# Substitutions in a minibinder against a tetratricopeptide repeat protein

Target, a tetratricopeptide repeat protein: MPANEREGTLKSLAGEAEQLAEQHSDEADVLVWQGIILASYARERGGLGALGTAGDARDALEKAIEIDPQGLNGSAYVTLGALYDRAPGRPLGFGNSDTAERMFQRALEIRPDGIDVNYYYAAFLKEEGNKQAAREHALRAVNGTARDNRQASDEALRRDAEALHNQL

Starting minibinder: MSKKVEATVEIVKLLVLKADDNFEDLVELGFSEIAAQPKDEREEVIKELEKKLKGHPRFEKEKKFAEKQ

A model of the two together, with the target as the first chain:
């Protein structure tokens, strides 16, 4: 699918997820899904619009973890970690390495051997210049067990973790 | 139907029916919510989803998986 079609689809999904979140404002899982969709949309659109969309994703996810601290079995914390890692820092954006670290650590507490958790944390550690820790977490992702009902996405992340580990 | 079941059904339908092959992680995430439900709510979630998804190969696979959990 061409990139502009992907962006348009994600924009439509984000609008519908917002409507569902308004209808189900006390359901943390709906807010986590809204945040994940918005984060995906931010990555696809890029540019200054992406920063606004990423902020909306952050807001939804932070509201969700106030309602349910499990954050959809850690997924909210992985996504928040990535958002705080990738967004520009002050004064341009909300990016913050200390906050990203805390989010990834919370995700690790929930799923210490998760492929997704360890891959995204390894990428963060590499960016921070902590190559040895990045290698350790990349390897943990490579050796992780794909979740039974998430086989395709976890196997794709395992391949990404293999590539990252080879670079370290 | 409880508010939680209704919300689950609607978000699963959104992810599964609106995503395409390039968003397989979102589609997979959507289907994973079926098994994530408590056993006493899964039957209702599956029943509501069947109205749109009966015969869909991935839905039938996830239904079987959820029924064994």
């Amino acid at each position: 699918m061409p990139a502009n079609e992907r962006e348009g689809t994600l924009k439509s999904l984000a609008g519908e997820a917002e409507q569902l979140a308004e209808q189900h404002s006390d359901e943390a899982d709906v807010l986590v899904w809204q945040g994940i969709i918005l984060a995906s949309y931010a990555r696809e659109r890029g540019g200054l619009g992406a920063l606004g969309t990423a902020g909306d994703a952050r807001d939804a996810l932070e509201k969700a973890i106030e309602i349910d601290p499990q954050g959809l079995n850690g997924s909210a914390y992985v996504t928040l970690g990535a958002l705080y890692d990738r967004a520009p820092g002050r004064p341009l954006g909300f990016g913050n390495s200390d906050t990203a670290e805390r989010m990834f650590q919370r995700a690790l507490e929930i799923r210490p051997d998760g492929i997704d958790v360890n891959y995204y944390y390894a990428a963060f550690l590499k960016e921070e210049g902590n190559k040895q820790a990045a290698r350790e977490h990349a390897l943990r992702a490579v050796n992780g067990t794909a979740r039974d009902n998430r086989q395709a996405s976890d196997e794709a992340l395992r391949r990404d973790a293999e590539a990252l580990h080879n670079q370290l | 139907m409880s508010k939680k079941v209704e919300a689950t059904v609607e978000i699963v339908k959104l992810l599964v029916l609106k995503a395409d092959d390039n968003f397989e992680d979102l589609v997979e995430l959507g289907f994973s919510e079926i098994a994530a439900q408590p056993k006493d709510e899964r039957e209702e979630v599956i029943k509501e989803l069947e109205k749109k998804l009966k015969g869909h190969p991935r839905f039938e696979k996830e239904k079987k998986f959820a029924e064994k959990q």

Nothing here is measured; all structures and effects on binding are computed predictions.

## 1. Glycine in place of Ala19

In the starting design, the first parent, Ala19 lies in helix 1 and makes no persistent target contact. The glycine mutant is predicted to bind worse and is set aside. It has no reliable placement on the target, perhaps because flexible glycine destabilizes the helix.

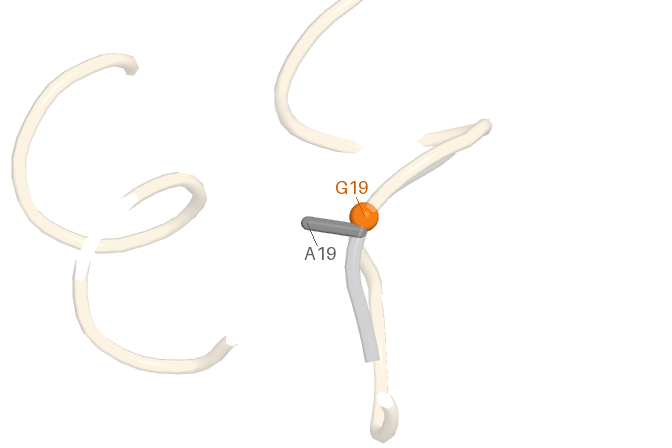
Glycine (orange) replaces Ala19 (gray); target residues, blue in other close-ups, are too distant to appear. Only one of the repeated predictions is pictured each time, with dashes for its possible hydrogen bonds; some don't hold up in repeat predictions, and the text doesn't count them.

## 2. Glutamine in place of Phe23

Binder loop residue Phe23 rests against the target's Met1, Arg6, Thr9 and Leu10. When glutamine is introduced, predicted binding declines, and the parent stays. No dependable bound structure emerges; a polar amide probably covers this patch less well than a hydrophobic ring.

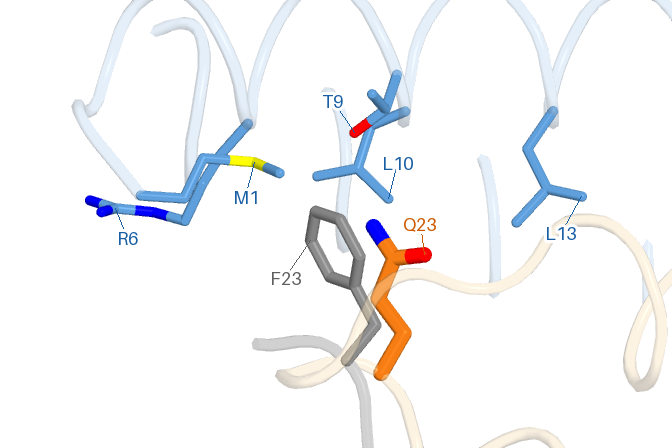
Glutamine replaces Phe23 near target Met1, Arg6, Thr9 and Leu10.

## 3. Methionine in place of Gln37

Gln37 occupies a binder loop without lasting target contact. Predicted affinity improves after the substitution, and this mutant becomes the parent. Met37 makes no lasting contact either. Binder Glu33 now meets target Leu72 and binder Leu15 leaves target Ile37, but these shifts do not clearly explain the gain.

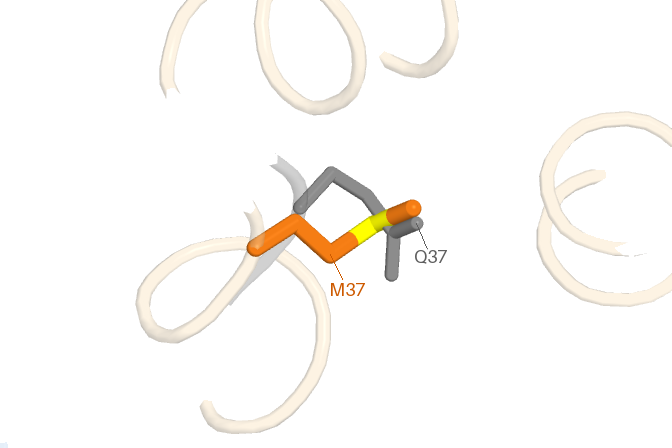
Methionine replaces Gln37, with no target residue near enough to draw.

## 4. Alanine in place of Leu14, glutamine in place of Phe23

Binder Leu14, in helix 1, touches target Leu13 and Glu16, while Phe23 covers target Arg6, Thr9 and Leu10. According to the prediction, the pair makes the binder far worse at holding the target, and neither is kept. The mutant cannot be placed reliably. Losing two hydrophobic side chains is a plausible cause, though alanine's share is not isolated.

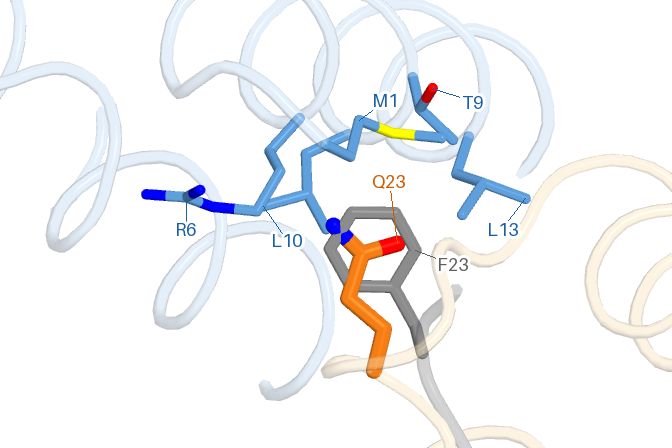
Glutamine replaces Phe23, one of the paired substitutions, near target Arg6, Thr9, Leu10 and Leu13.

## 5. Arginine in place of Glu33

Glu33, in binder helix 2, contacts target Leu72 and, in the starting design, lies near the similarly charged target Asp29. The arginine mutant is predicted to bind worse, so glutamate stays. Arg33 keeps the Leu72 contact and forms a salt bridge with Asp29. These apparently favorable contacts leave the decline unexplained.

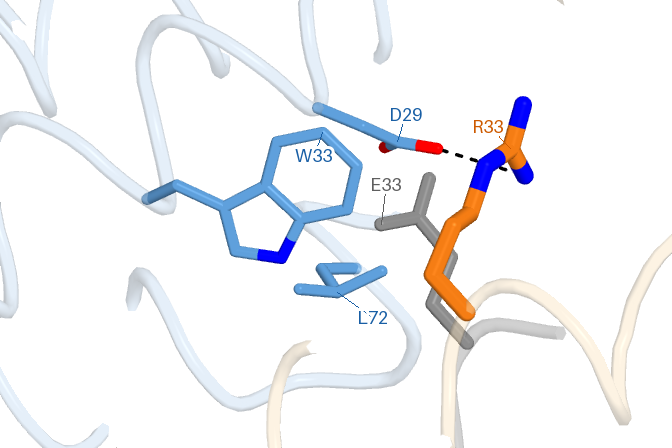
Arginine replaces Glu33 near target Asp29, Trp33 and Leu72.

## 6. Aspartate in place of Ser32

Ser32, in binder helix 2, lies against target Arg150. When aspartate enters the parent, predicted binding improves, and the substitution is carried forward. Asp32 forms salt bridges with target Arg147 and Arg150, so charge complementarity is the likely reason. Binder Asp20, Asn22 and Asp25 also gain contacts with target Met1, Arg6 and Ala152, respectively.

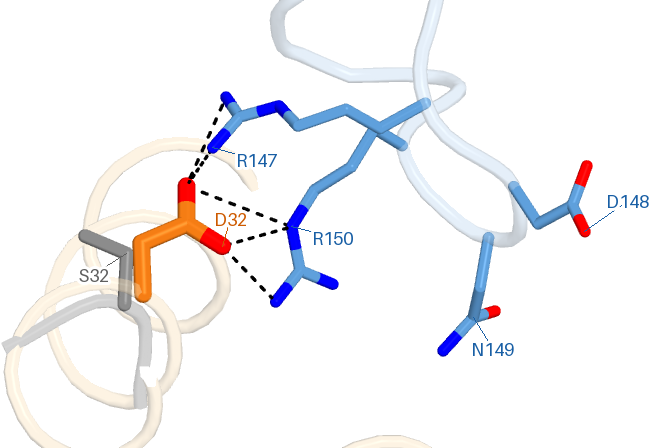
Aspartate replaces Ser32 near target Arg147, Asp148, Asn149 and Arg150.

## 7. Histidine in place of Glu62

From binder helix 4, Glu62 forms another salt bridge with target Arg150. Computed affinity is greatly reduced after the substitution, which is dropped. His62 hydrogen-bonds to target Asn149 instead, and binder Asp32 loses its bridge to target Arg147. A mostly neutral ring apparently cannot replace an acid beside this arginine-bearing loop.

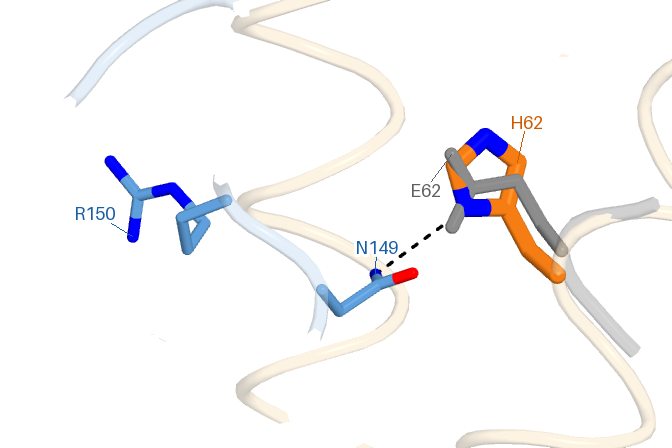
Histidine replaces Glu62 near target Asn149 and Arg150.

## 8. Valine in place of Glu62

The parent's Glu62 still pairs with target Arg150. According to the prediction, valine makes the binder much worse at holding the target, and glutamate remains. Val62 has no stable target contact, and binder Asp32 again loses target Arg147. Together with the histidine result, this suggests that negative charge matters here.

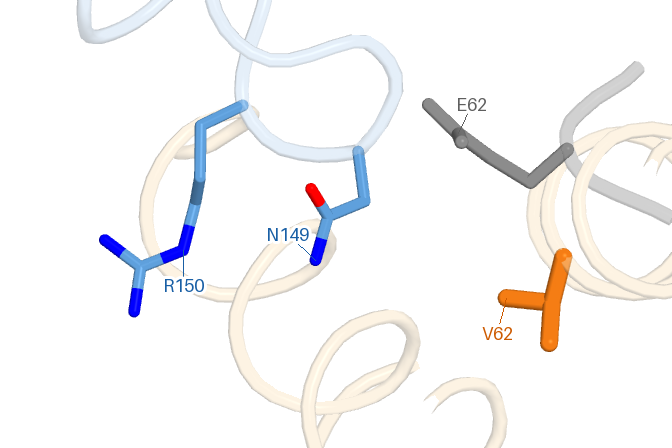
Valine replaces Glu62 near target Asn149 and Arg150.

## 9. Lysine in place of Leu14

Binder Leu14 sits against Leu13 and Glu16 on a target helix. The lysine mutant is predicted to bind far worse and is discarded. Lys14 forms a salt bridge with Glu16 but loses Leu13, and binder Ile11 leaves target Val30. The new ion pair probably cannot repay the lost hydrophobic packing.

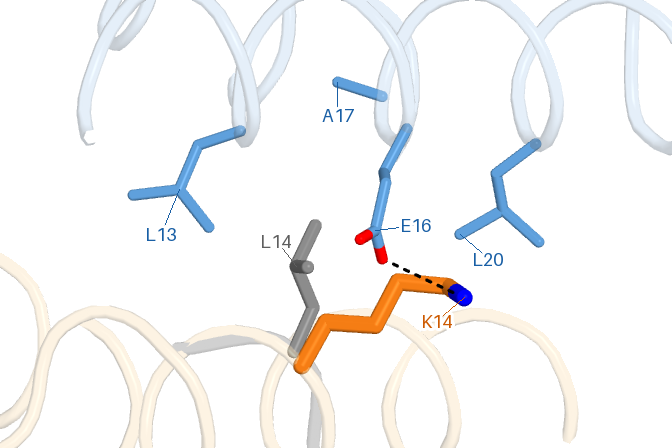
Lysine replaces Leu14 near target Leu13, Glu16, Ala17 and Leu20.

## 10. Leucine in place of Phe31

Phe31, in binder helix 2, only grazes target Arg150. When leucine is introduced, modelled binding declines sharply, and the parent stands. No trustworthy bound arrangement is found. So marginal a contact does not explain the loss; the ring may instead support the binder's own fold.

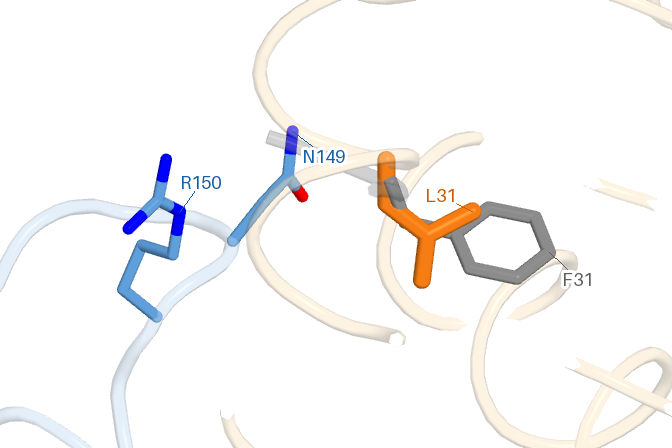
Leucine replaces Phe31 near target Asn149 and Arg150.

## 11. Tyrosine in place of Leu15, lysine in place of Glu33

Leu15, in binder helix 1, touches target Trp33, and binder Glu33 touches target Leu72. Predicted affinity is greatly reduced after these substitutions, and both are dropped. The mutant's position on the target is uncertain. Tyrosine may crowd Trp33, and lysine repeats the charge reversal of mutant 5, but their effects cannot be separated.

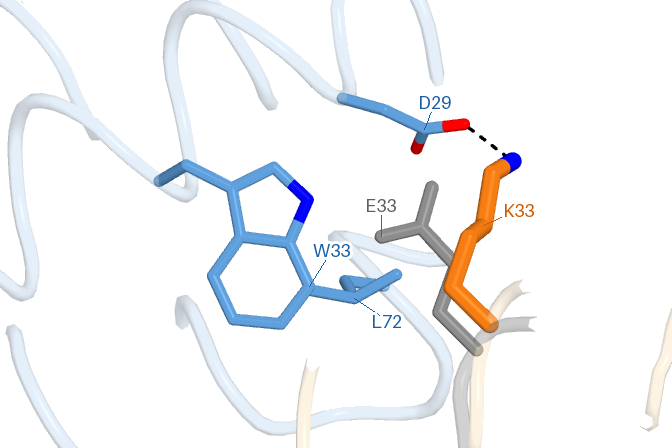
Lysine replaces Glu33 near target Asp29, Trp33 and Leu72.

## 12. Tyrosine in place of Glu28

Glu28, in binder helix 2, hydrogen-bonds to the backbone of target Gln151, Ala152 and Ser153 and to the Ser153 side chain; it also has a backbone hydrogen bond with target Arg150. According to the prediction, tyrosine weakens the binder's hold, so glutamate stays. Tyr28 rests on Arg150 and Ser153 but keeps only the Arg150 bond. The carboxylate probably caps the start of a target helix, a role that suits a bulky phenol poorly.

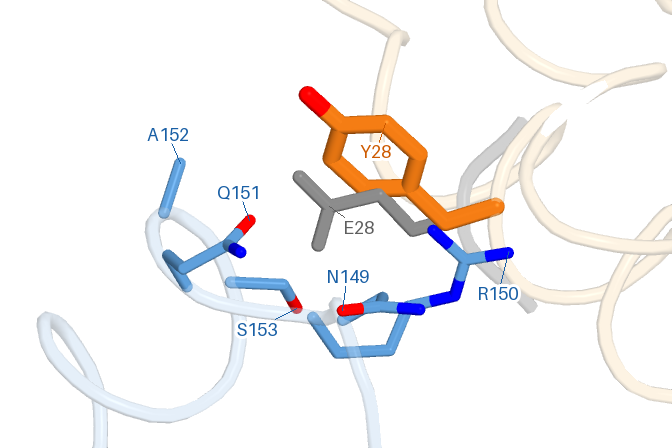
Tyrosine replaces Glu28 near target Asn149 through Ser153.

## 13. Isoleucine in place of Phe23, proline in place of Glu24

Binder Phe23 covers target Arg6, Thr9 and Leu10, while Glu24, which begins binder helix 2, brushes target Ala152. The double mutant is predicted to bind better and becomes the parent. Ile23 keeps the ring's partners, and Pro24 settles against Ala152. Isoleucine may preserve hydrophobic cover while proline stiffens the helix start, but neither can be credited alone.

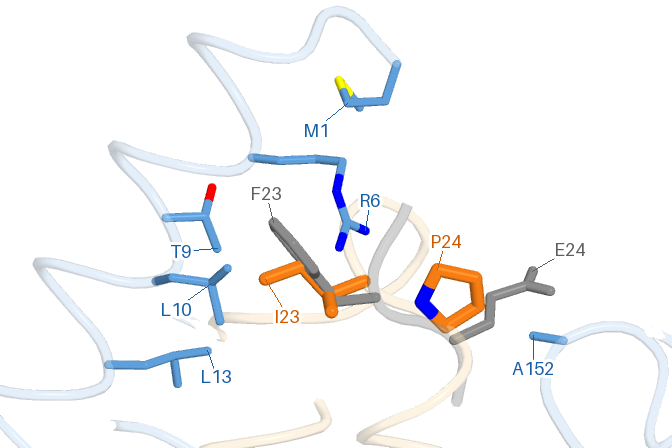
Isoleucine and proline replace Phe23 and Glu24 near target Arg6, Thr9, Leu10 and Ala152.

## 14. Proline in place of Glu28

In the new parent, Glu28 retains its hydrogen bonds to target Arg150 through Ser153. When proline is introduced, predicted binding falls steeply, and the substitution is dropped. Pro28 touches Arg150 but makes none of those bonds. Proline lacks both a carboxylate and a backbone amide hydrogen, which probably explains the loss, and it may also distort helix 2.

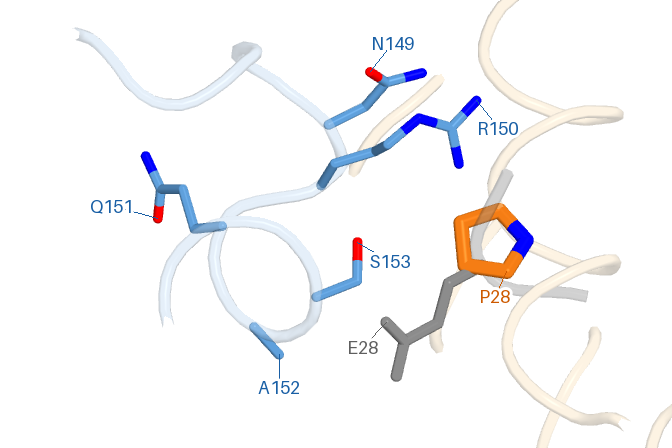
Proline replaces Glu28 near target Asn149 through Ser153.

## 15. Glutamate in place of Asp32, valine in place of Phe65

Binder Asp32 bridges to target Arg147 and Arg150, and Phe65, in binder helix 4, lies against both. Computed affinity is much lower after these substitutions, so neither is retained. Glu32 touches the arginines without salt bridges, and Val65 meets only target Asn149. The longer acid, the missing ring or both may spoil the fit to this loop.

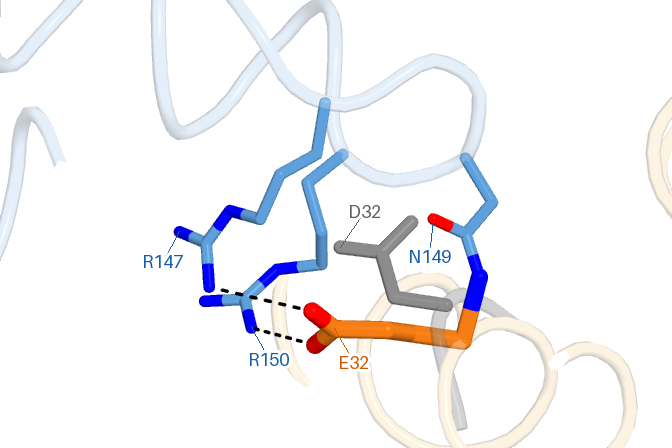
Glutamate replaces Asp32 near target Arg147, Asn149 and Arg150.

## 16. Valine in place of Ile11

Ile11, in binder helix 1, nestles among target Leu20, Val30 and Trp33. According to the prediction, valine leaves the binder's hold about the same, and the parent stays. Val11 loses Leu20 but keeps Val30 and Trp33, which apparently provide enough hydrophobic contact.

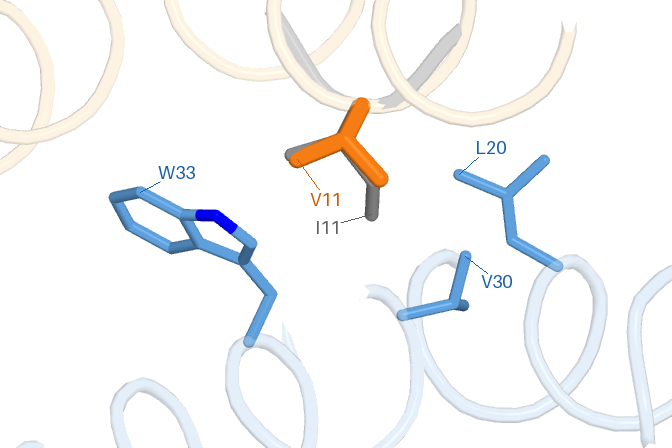
Valine replaces Ile11 near target Leu20, Val30 and Trp33.

## 17. Tryptophan in place of Glu10

Glu10, in binder helix 1, lies along target Leu20. The tryptophan mutant is predicted to bind far worse and is not kept. Trp10 touches both Leu20 and target His24, but binder Glu6 and Ala7 lose His24, and Ala7 also loses target Glu27. The large ring may push its neighbors off the target.

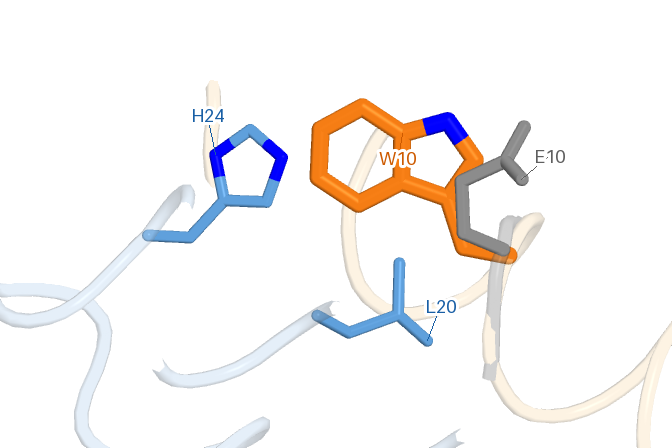
Tryptophan replaces Glu10 near target Leu20 and His24.

## The resulting design and the target's preferences

The best design is mutant 13, which carries Ile23, Pro24, Asp32 and Met37 and is predicted to bind far better than the starting minibinder.

Final sequence: MSKKVEATVEIVKLLVLKADDNIPDLVELGFDEIAAMPKDEREEVIKELEKKLKGHPRFEKEKKFAEKQ

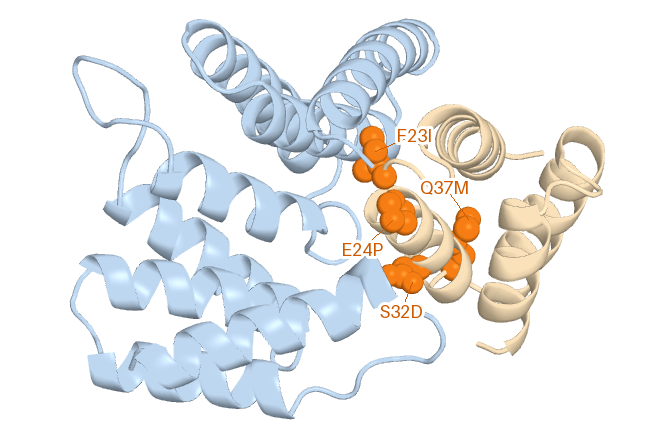
The final complex shows the target in pale blue and the binder in pale orange, with substituted side chains as orange spheres.

Around target Arg147 through Ser153, the predictions favor acidic binder residues: Glu28 for hydrogen bonds to the helix start, Asp32 for both arginines, and Glu62 for Arg150. They also favor keeping binder Phe31 and, less certainly, Phe65.

Along the target's helices, they favor hydrophobic binder residues: isoleucine or valine at 11, leucine at 14, probably leucine at 15, and a nonpolar side chain at 23, best as isoleucine paired with Pro24. Binder Met37 is favored for reasons the contacts leave open.

The predictions disfavor glycine at binder position 19, tryptophan at 10, lysine at 14, glutamine at 23, positive charge at 33, and loss of the acids at 28 and 62. An added salt bridge is not sufficient in itself: those to the target's loop arginines accompany better predicted binding, whereas new ones to target Glu16 and Asp29 accompany worse.